# Reading a minibinder's interface with RsfS

The starting design is a 63-residue minibinder with three helices, modelled against the ribosomal silencing factor RsfS from a Planctomycetota bacterium.

Target sequence: MPDETPEPRRLNCSSRQLALYAAARMLDKGGEDVAVLALVPGTRIFDYIVLASGRSERQTTTLAAEVYHFCKRHQIPHRPVEGAQGWRVVDCFDVVVHAFTEEQRAYYDLDHLWSDAETLDLARELPLLPPVDDDEDTAG

Starting design: QSSAALASLVRRALRALGGPGGIMILITILIAMNRAKKAGDEELYEELMEALEEVIEERKKRQ

Folding the sequences together gives this model.
């Protein structure tokens, strides 16, 4: 590649903002029942869990890939997508993103695993996110 | 409420996640702990808590 590519686009965001960006990306791709949970301080495992339902196993892959691509494009630390058969996970260290089919989500019940977690009000918080200058279809 | 039911849950979760990855192990332990807590199985809950602490420490070293 020629060296005229712009310097890497590093998105400087908090873990809370990252969780909200991931939620927004999955909503844009048709994710359902999207939720962001803030874990109670002191658990020390991760700070936020993002949950979304896909209408099919294929859509869960699409939802997770959207988050993975967002992280890769903006140089946000992350691991490769993991999981199979209607449960996909993107580990962004302080933020862990889950895409489930409805059947898998109900069975494992991660929504209630953290019963004392704060559920973020997405309708209130998503409009407050700083805009991201992102051309998601041309990241190649 | 039985250890057999929890073992089945763990195996199903690992199969669904495609095997024991670092984050998948962590999530599976969390799910099992929640089920042990609901079942009142204090001994299993405490064993899983110890395993969780080890996985958390390993995860921190890899960040």
């Amino acid at each position: 590649m020629p060296d005229e590519t712009p310097e890497p686009r590093r998105l400087n965001c908090s873990s809370r903002q990252l969780a909200l960006y991931a939620a927004a990306r999955m909503l844009d791709k048709g994710g359902e029942d999207v939720a962001v949970l803030a874990l109670v301080p002191g658990t020390r495992i991760f700070d936020y869990i993002v949950l979304a339902s896909g209408r099919s196993e294929r859509q869960t892959t699409t939802l997770a890939a959207e988050v993975y691509h967002f992280c890769k494009r903006h140089q946000i630390p992350h691991r490769p997508v993991e999981g199979a058969q209607g449960w996909r996970v993107v580990d962004c260290f302080d933020v862990v993103v889950h895409a489930f089919t409805e059947e898998q989500r109900a069975y494992y019940d991660l929504d209630h695993l953290w019963s004392d977690a704060e559920t973020l009000d997405l309708a209130r918080e998503l409009p407050l996110l700083p805009p991201v200058d992102d051309d998601e279809d041309t990241a190649g | 409420q039985s250890s057999a039911a929890l073992a089945s849950l763990v195996r199903r979760a690992l199969r669904a996640l495609g095997g024991p990855g670092g984050i998948m192990i962590l999530i599976t332990i969390l799910i099992a702990m929640n089920r042990a807590k609901k079942a009142g199985d204090e001994e299993l809950y405490e064993e899983l808590m110890e395993a969780l602490e080890e996985v958390i420490e390993e995860r921190k070293k890899r960040q």

The binder's second helix does most of the touching. Its Ile23, Met24 and Ile27 lie across the target's strands, Leu26 and Leu30 meet the loop around target Ile45, and Ile31 reaches target Tyr108. From the third helix, binder Arg59 forms a salt bridge with target Asp91.

All structures and effects on binding here are computed, not measured. Each step changes the best design so far, called the incumbent, and is compared with it.

## 1. What do Arg12Lys, Ala13Val and Ile27His do together?

Prediction: The trio is expected to hurt, and the starting design remains the incumbent.

Binder positions 12 and 13, in the first helix, had no steady contact with the target, whereas Ile27 lay against target Trp87, Val89, His98 and Leu110. The variant cannot be placed reliably. A polar histidine in that largely hydrophobic patch is a plausible cause, but the changes are not separated here.

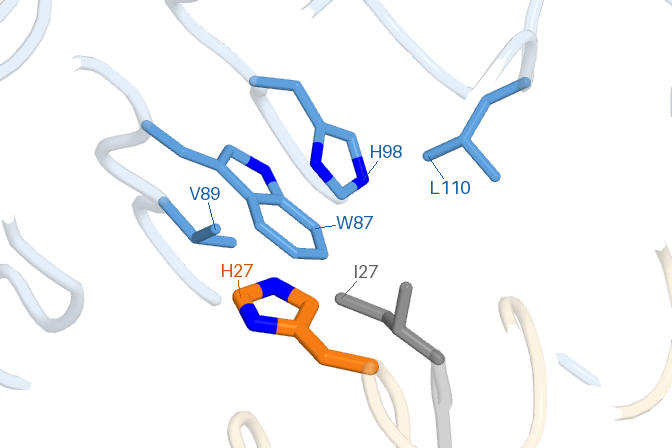
Ile27His near target Trp87, Val89, His98 and Leu110, with the old side chain gray, the new one orange and target residues blue. In every panel, a dashed line is a polar contact in that particular model; the text follows the consensus of the predictions, so the two can differ.

## 2. How does Gly22Ile fare?

Prediction: It is predicted to stabilize the complex, and Ile22 joins the incumbent.

Gly22, in the second helix, had no steady contact, and isoleucine only grazes target Arg79 and Glu82. Elsewhere, binder Gly21 gains a backbone hydrogen bond to Glu82, and binder Glu53 a salt bridge with target Arg44. The benefit may be indirect, with the loss of a flexible glycine steadying the helix.

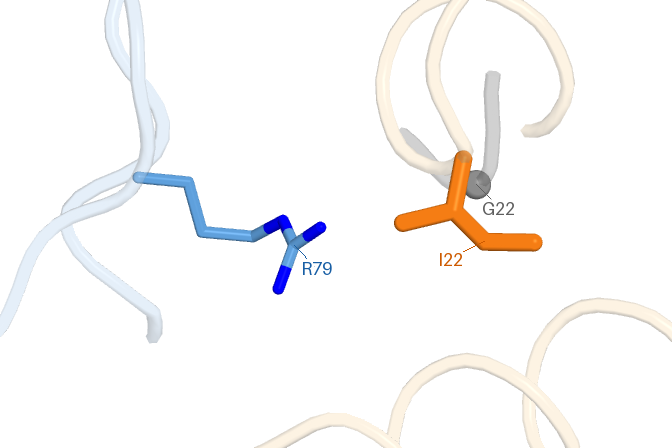
Gly22Ile beside target Arg79.

## 3. What comes of Arg59Trp?

Prediction: This is a far poorer predicted binder, so Arg59 stays.

Besides its salt bridge with target Asp91, the arginine hydrogen-bonds to the backbones of target Ile45 and Phe93 and leans on Phe93. With tryptophan, no dependable binding arrangement emerges. A rigid, neutral ring probably cannot replace a charged group that donates hydrogen bonds in several directions.

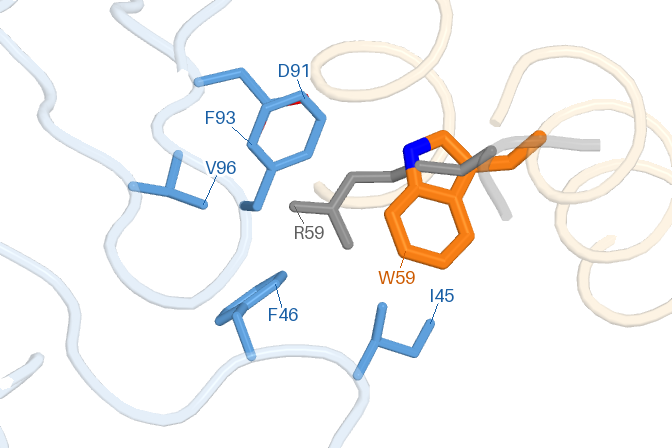
Arg59Trp among target Ile45, Phe46, Asp91, Phe93 and Val96.

## 4. What is the effect of Ile23Thr?

Prediction: The change is expected to help, and Thr23 is carried forward.

Ile23, in the second helix, rested against target Phe46, Glu82, Val89, Asp91 and Val96. Threonine keeps the packing with Val89 and Asp91, hydrogen-bonds to both Glu82 and Asp91, and adds a backbone hydrogen bond to Glu82. Binder Gly21 loses its bond to Glu82, and Arg59 its packing against target Phe93. Giving the acidic side chains a hydroxyl partner seems to outweigh these losses.

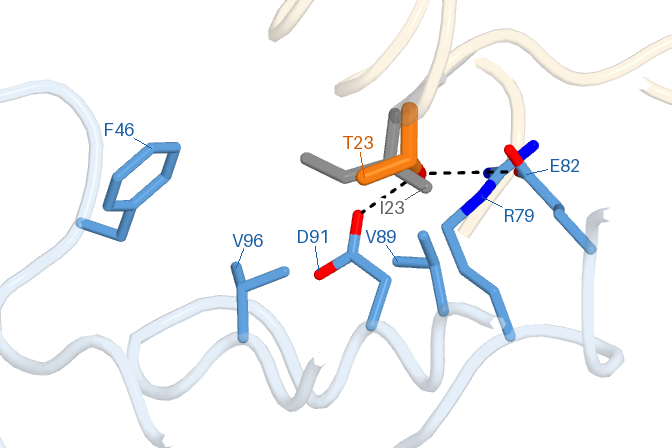
Ile23Thr with target Phe46, Glu82, Val89, Asp91 and Val96.

## 5. Where do Arg12Glu, Ala16Arg and Gln63Met lead?

Prediction: Expected binding is about the same, and none is kept.

First-helix positions 12 and 16 make no lasting contact before or after. At the binder's tail, methionine lies against target Phe93 just as glutamine did, so the interface sees little difference.

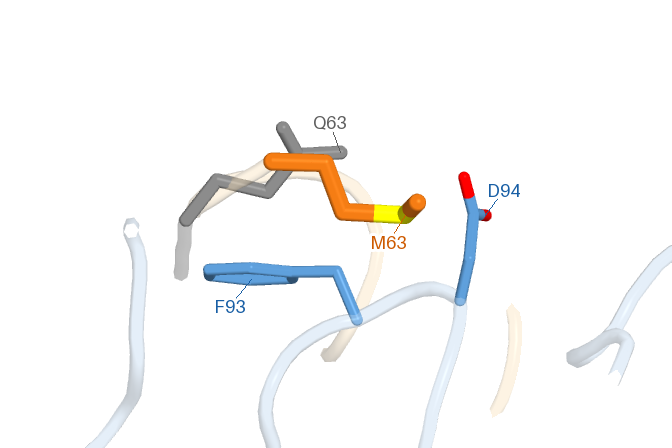
Gln63Met near target Phe93 and Asp94, with the old binder laid onto the new pose.

## 6. What happens with Ile27Arg?

Prediction: It is predicted to destabilize the complex severely, and is dropped.

In the incumbent, Ile27 nestles against target Phe46, Trp87, His98 and Leu110. Arginine retains only Trp87, and the binder shifts. Binder Ile22 now meets target Phe46 and Asp91, and Thr23 leans on target Glu82, but Thr23 loses its hold on Asp91 and Met24 its packing with Glu82. The likely trouble is a charge that this hydrophobic pocket cannot accommodate.

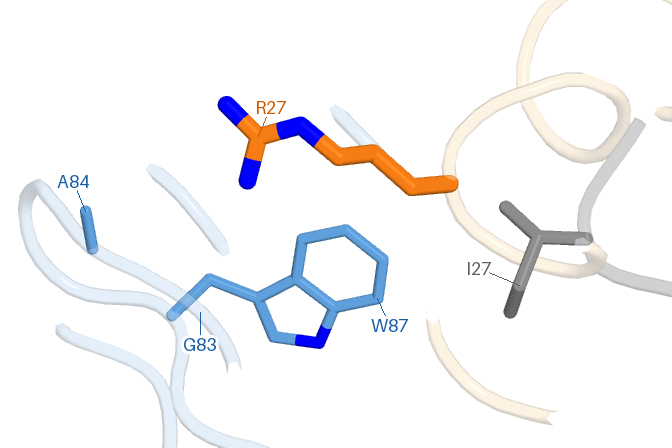
Ile27Arg near target Gly83, Ala84 and Trp87, with the old binder laid onto the new pose.

## 7. How does Thr23Asp compare?

Prediction: Aspartate is expected to hurt badly, so the incumbent keeps threonine.

Thr23 hydrogen-bonds to target Glu82 and Asp91, while the variant finds no trustworthy placement. Aspartate is similar in size, but it would put a negative charge beside those acids and normally has no side-chain hydrogen to donate. Repulsion is a reasonable explanation.

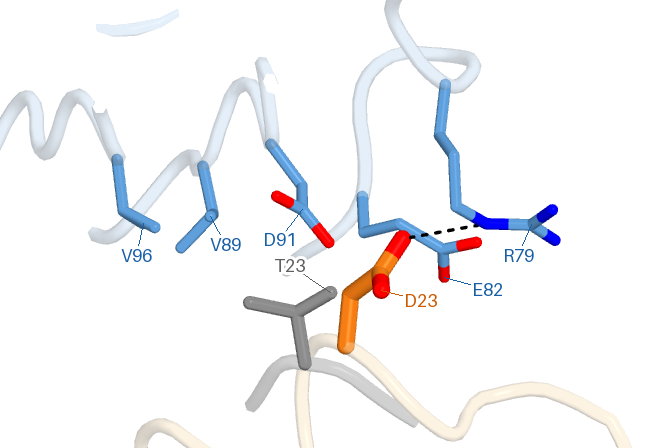
Thr23Asp among target Arg79, Glu82, Val89, Asp91 and Val96.

## 8. What does Ile22Leu do?

Prediction: The computed outcome is essentially level, and Ile22 stays.

Isoleucine brushes target Arg79 and Glu82, while leucine shows a backbone hydrogen bond to Glu82. That bond needs no particular side chain, which fits a position where the exact hydrophobic shape matters little.

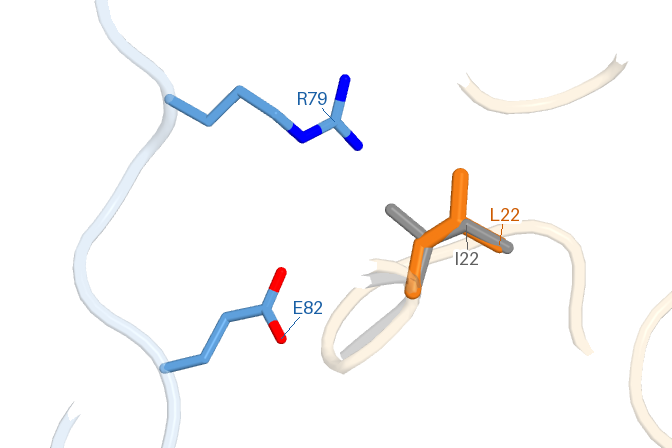
Ile22Leu beside target Arg79 and Glu82.

## 9. What follows from Gln63Arg?

Prediction: No real change in binding is expected, and the incumbent stands.

The binder's last residue rests against target Phe93 either way. Glutamine, methionine and arginine all manage this, suggesting that a long side chain serves whatever its tip carries.

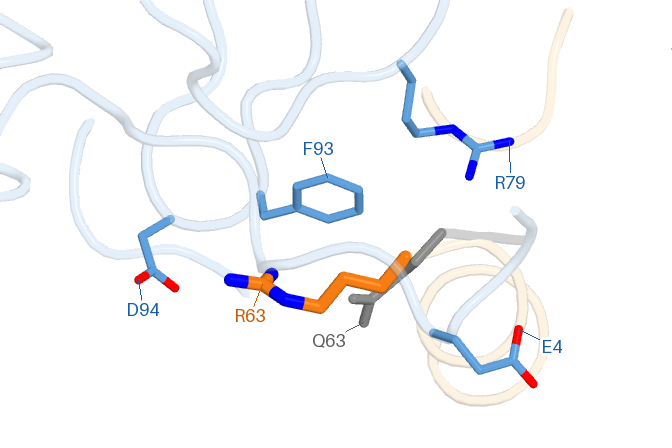
Gln63Arg with target Glu4, Arg79, Phe93 and Asp94.

## 10. What about Ala16Ser?

Prediction: The change is predicted to be neutral and is not adopted.

Neither residue at this first-helix position holds a contact with the target, so the added hydroxyl has no evident partner across the interface.

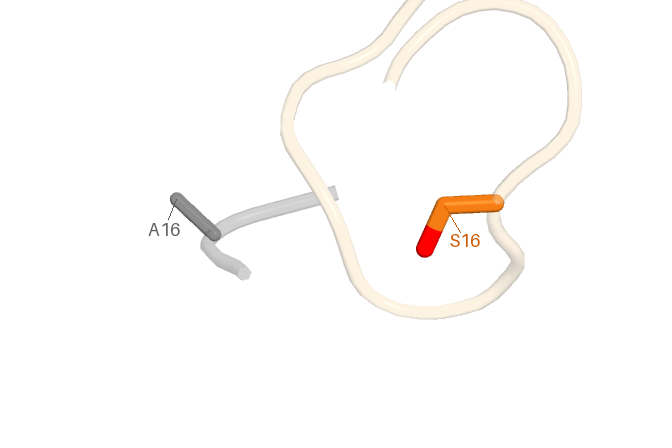
Ala16Ser, with the old binder laid onto the new pose and no target residue close enough to draw.

## 11. How does Leu30Met turn out?

Prediction: The two are comparable predicted binders, and Leu30 remains.

Leucine, midway along the second helix, touches target Ile45. Methionine keeps that contact and also reaches target Phe46 and Trp114. The contacts do not explain why this brings no gain, though ordering a more flexible side chain may offset the extra packing.

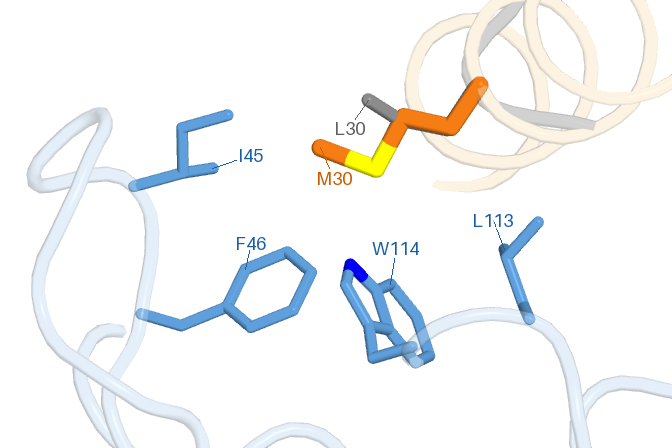
Leu30Met with target Ile45, Phe46, Leu113 and Trp114.

## 12. What does Arg12Lys do alone?

Prediction: It is expected neither to help nor to hurt, and is left behind.

Both residues are positively charged, and neither engages the target steadily. This suggests that the loss in step 1 came from Ala13Val, Ile27His or both, although the incumbent has since changed.

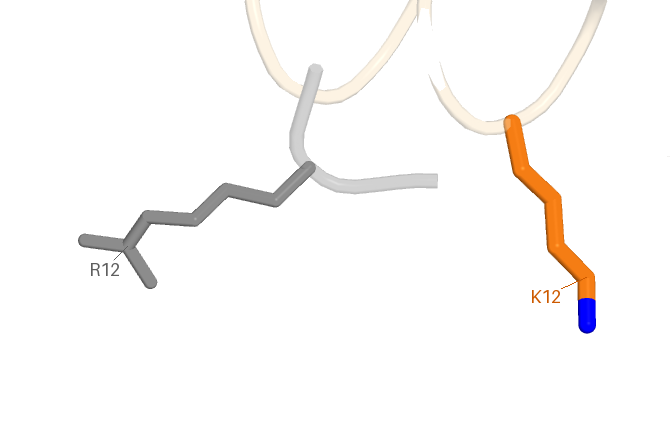
Arg12Lys, with the old binder laid onto the new pose and no target residue near enough to show.

## 13. What is the result of Thr23Ala?

Prediction: Alanine gives a poorer predicted binder, so Thr23 is retained.

The backbone hydrogen bond to target Glu82 and the packing against Asp91 survive, and binder Arg59 regains target Phe93. Gone are the side-chain hydrogen bonds to Glu82 and Asp91 and the contact with Val89. Since isoleucine, aspartate and alanine all trail threonine, the site appears to favor a small, neutral hydrogen-bond donor.

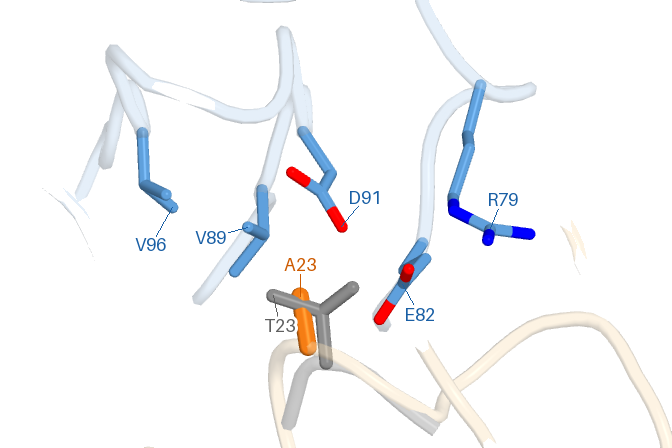
Thr23Ala among target Arg79, Glu82, Val89, Asp91 and Val96.

## 14. What do Gly21Lys, Ile27Phe and Ile31Val do together?

Prediction: The set is predicted to stabilize the complex, and all three enter the incumbent.

In the loop before the second helix, Gly21 only skimmed target Glu82, whereas lysine hydrogen-bonds to the backbone of target Gly83. Phe27 keeps isoleucine's contacts with target Phe46, Trp87, His98 and Leu110 and extends to Ile49, Val96 and Trp114. Val31 holds target Tyr108 but gives up Leu110. Binder Met24 also gains target Ala84, and Leu30 gains Trp114.

A better-filled pocket is an appealing explanation, but this step cannot divide the credit.

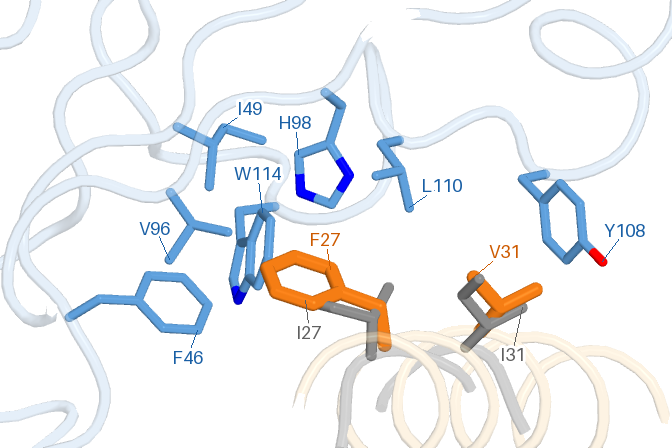
Ile27Phe and Ile31Val with target Phe46, Ile49, Val96, His98, Tyr108, Leu110 and Trp114.

## 15. How does Phe27Val fare?

Prediction: It is expected to hurt, and Phe27 stays.

Valine still touches target Trp87, His98 and Leu110 but falls short of Phe46, Ile49, Val96 and Trp114. Binder Leu30 picks up target Ile45, while Met24 loses Ala84 and Val31 loses Tyr108. Both side chains are hydrophobic, so filling the pocket seems to matter too. This supports phenylalanine over valine without isolating its advantage over isoleucine.

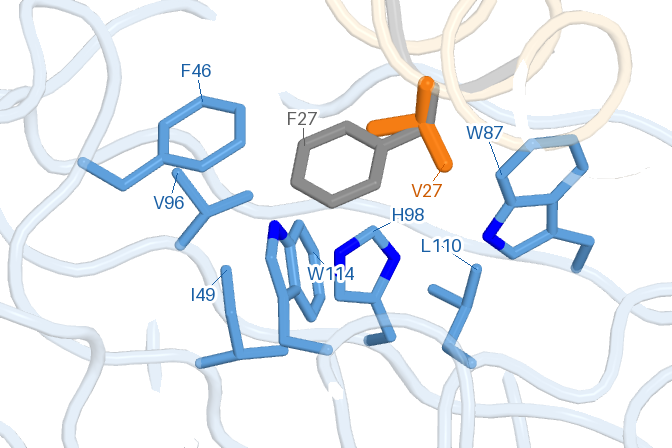
Phe27Val among target Phe46, Ile49, Trp87, Val96, His98, Leu110 and Trp114.

## 16. What comes of Ser2Asn, Ala5Glu and Arg12Lys?

Prediction: Modelled binding hardly moves, and the incumbent is unchanged.

None of these positions near the binder's N-terminus had a steady contact. Asn2 still has none, while Glu5 just reaches target Tyr107 and Lys12 grazes Tyr108. Such glancing encounters are probably too slight to matter.

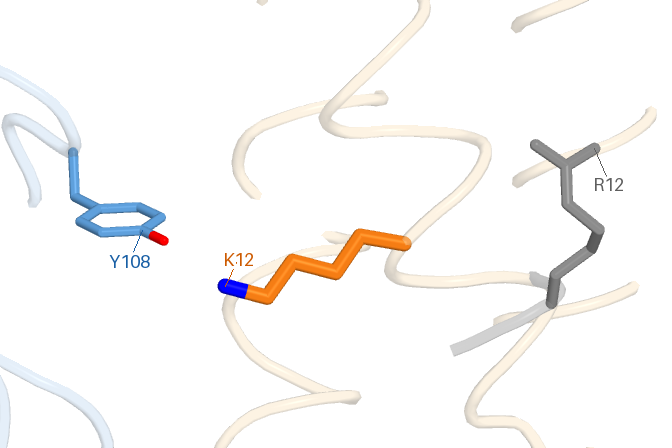
Arg12Lys near target Tyr108, with the old binder laid onto the new pose.

## 17. What happens with Lys60Arg?

Prediction: The complex is predicted to be about as stable as before, and Lys60 is kept.

Lysine, in the third helix, makes only faint contact with target Arg44. Arginine hydrogen-bonds to that residue's backbone, but a peripheral bond may gain little over bonding to water.

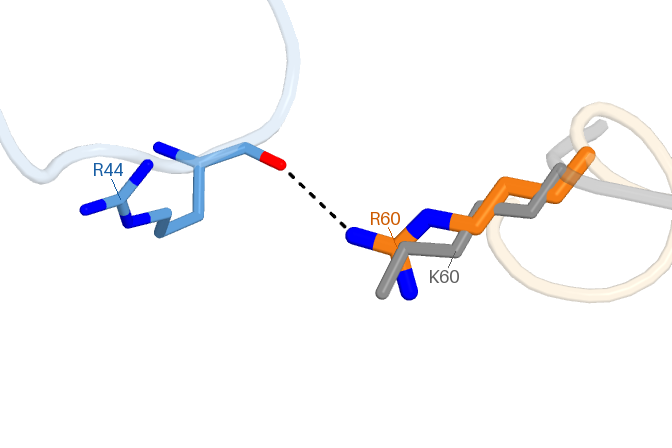
Lys60Arg beside target Arg44.

## 18. Where do Ile22Asn, Phe27Asp and Asn34Glu lead?

Prediction: The result is a much poorer predicted binder, and the incumbent stands.

All three lie in the second helix. Ile22 had a backbone hydrogen bond to target Glu82, Phe27 filled the pocket, and Asn34 rested against target Leu113. The variant has no reliable bound arrangement. Aspartate in the pocket is the leading suspect, given how arginine fared there, but the other changes may contribute.

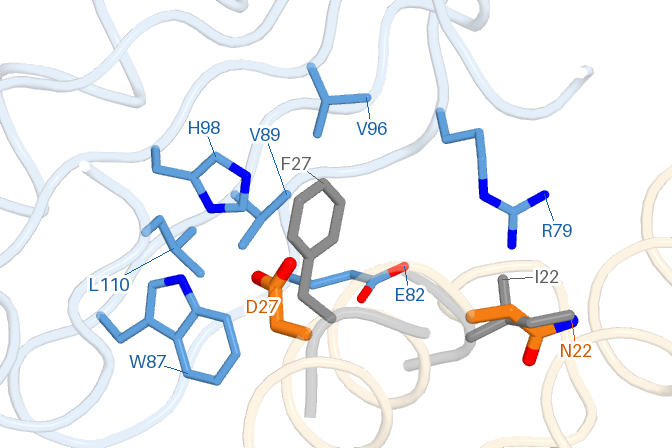
Phe27Asp and Ile22Asn near target Arg79, Glu82, Trp87, Val89, His98 and Leu110, with the variant laid onto the earlier design's pose.

## What RsfS wants from a binder

The best design overall comes from step 14 and carries Gly21Lys, Gly22Ile, Ile23Thr, Ile27Phe and Ile31Val. It is a far better predicted binder than the start, with a confidently modelled interface.

Final design: QSSAALASLVRRALRALGGPKITMILFTILVAMNRAKKAGDEELYEELMEALEEVIEERKKRQ

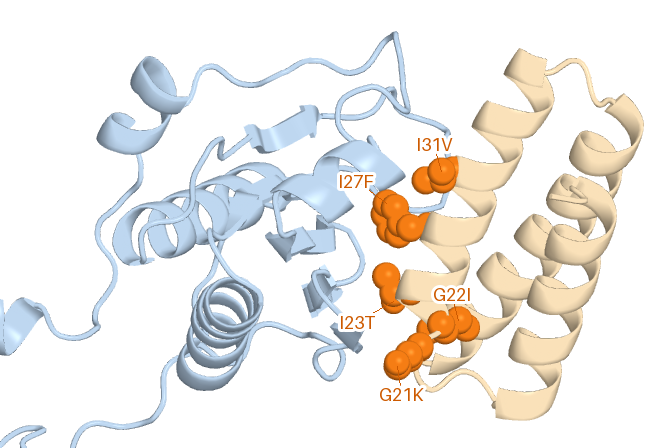
The whole final complex, with the target pale blue, the binder pale orange and side chains that differ from the start as orange spheres.

The predictions favor a large hydrophobic side chain at binder position 27, with phenylalanine filling the pocket around target Phe46, Trp87, His98, Leu110 and Trp114. They favor threonine at 23, bonding to target Glu82 and Asp91, and arginine at 59, pairing with Asp91 and the nearby backbone. At 22, isoleucine improves on glycine, and leucine does about as well.

Binder Met24, Leu26, Leu30 and Val31 supply the surrounding hydrophobic contact, and Lys21 and Arg35 bond to the target's backbone, though their individual worth is not established. Positions 12, 16, 60 and 63 tolerate the replacements tried singly.

The predictions argue against charge or too little bulk at 27, an acid or a missing hydroxyl at 23, and trading Arg59 for a bulky neutral ring.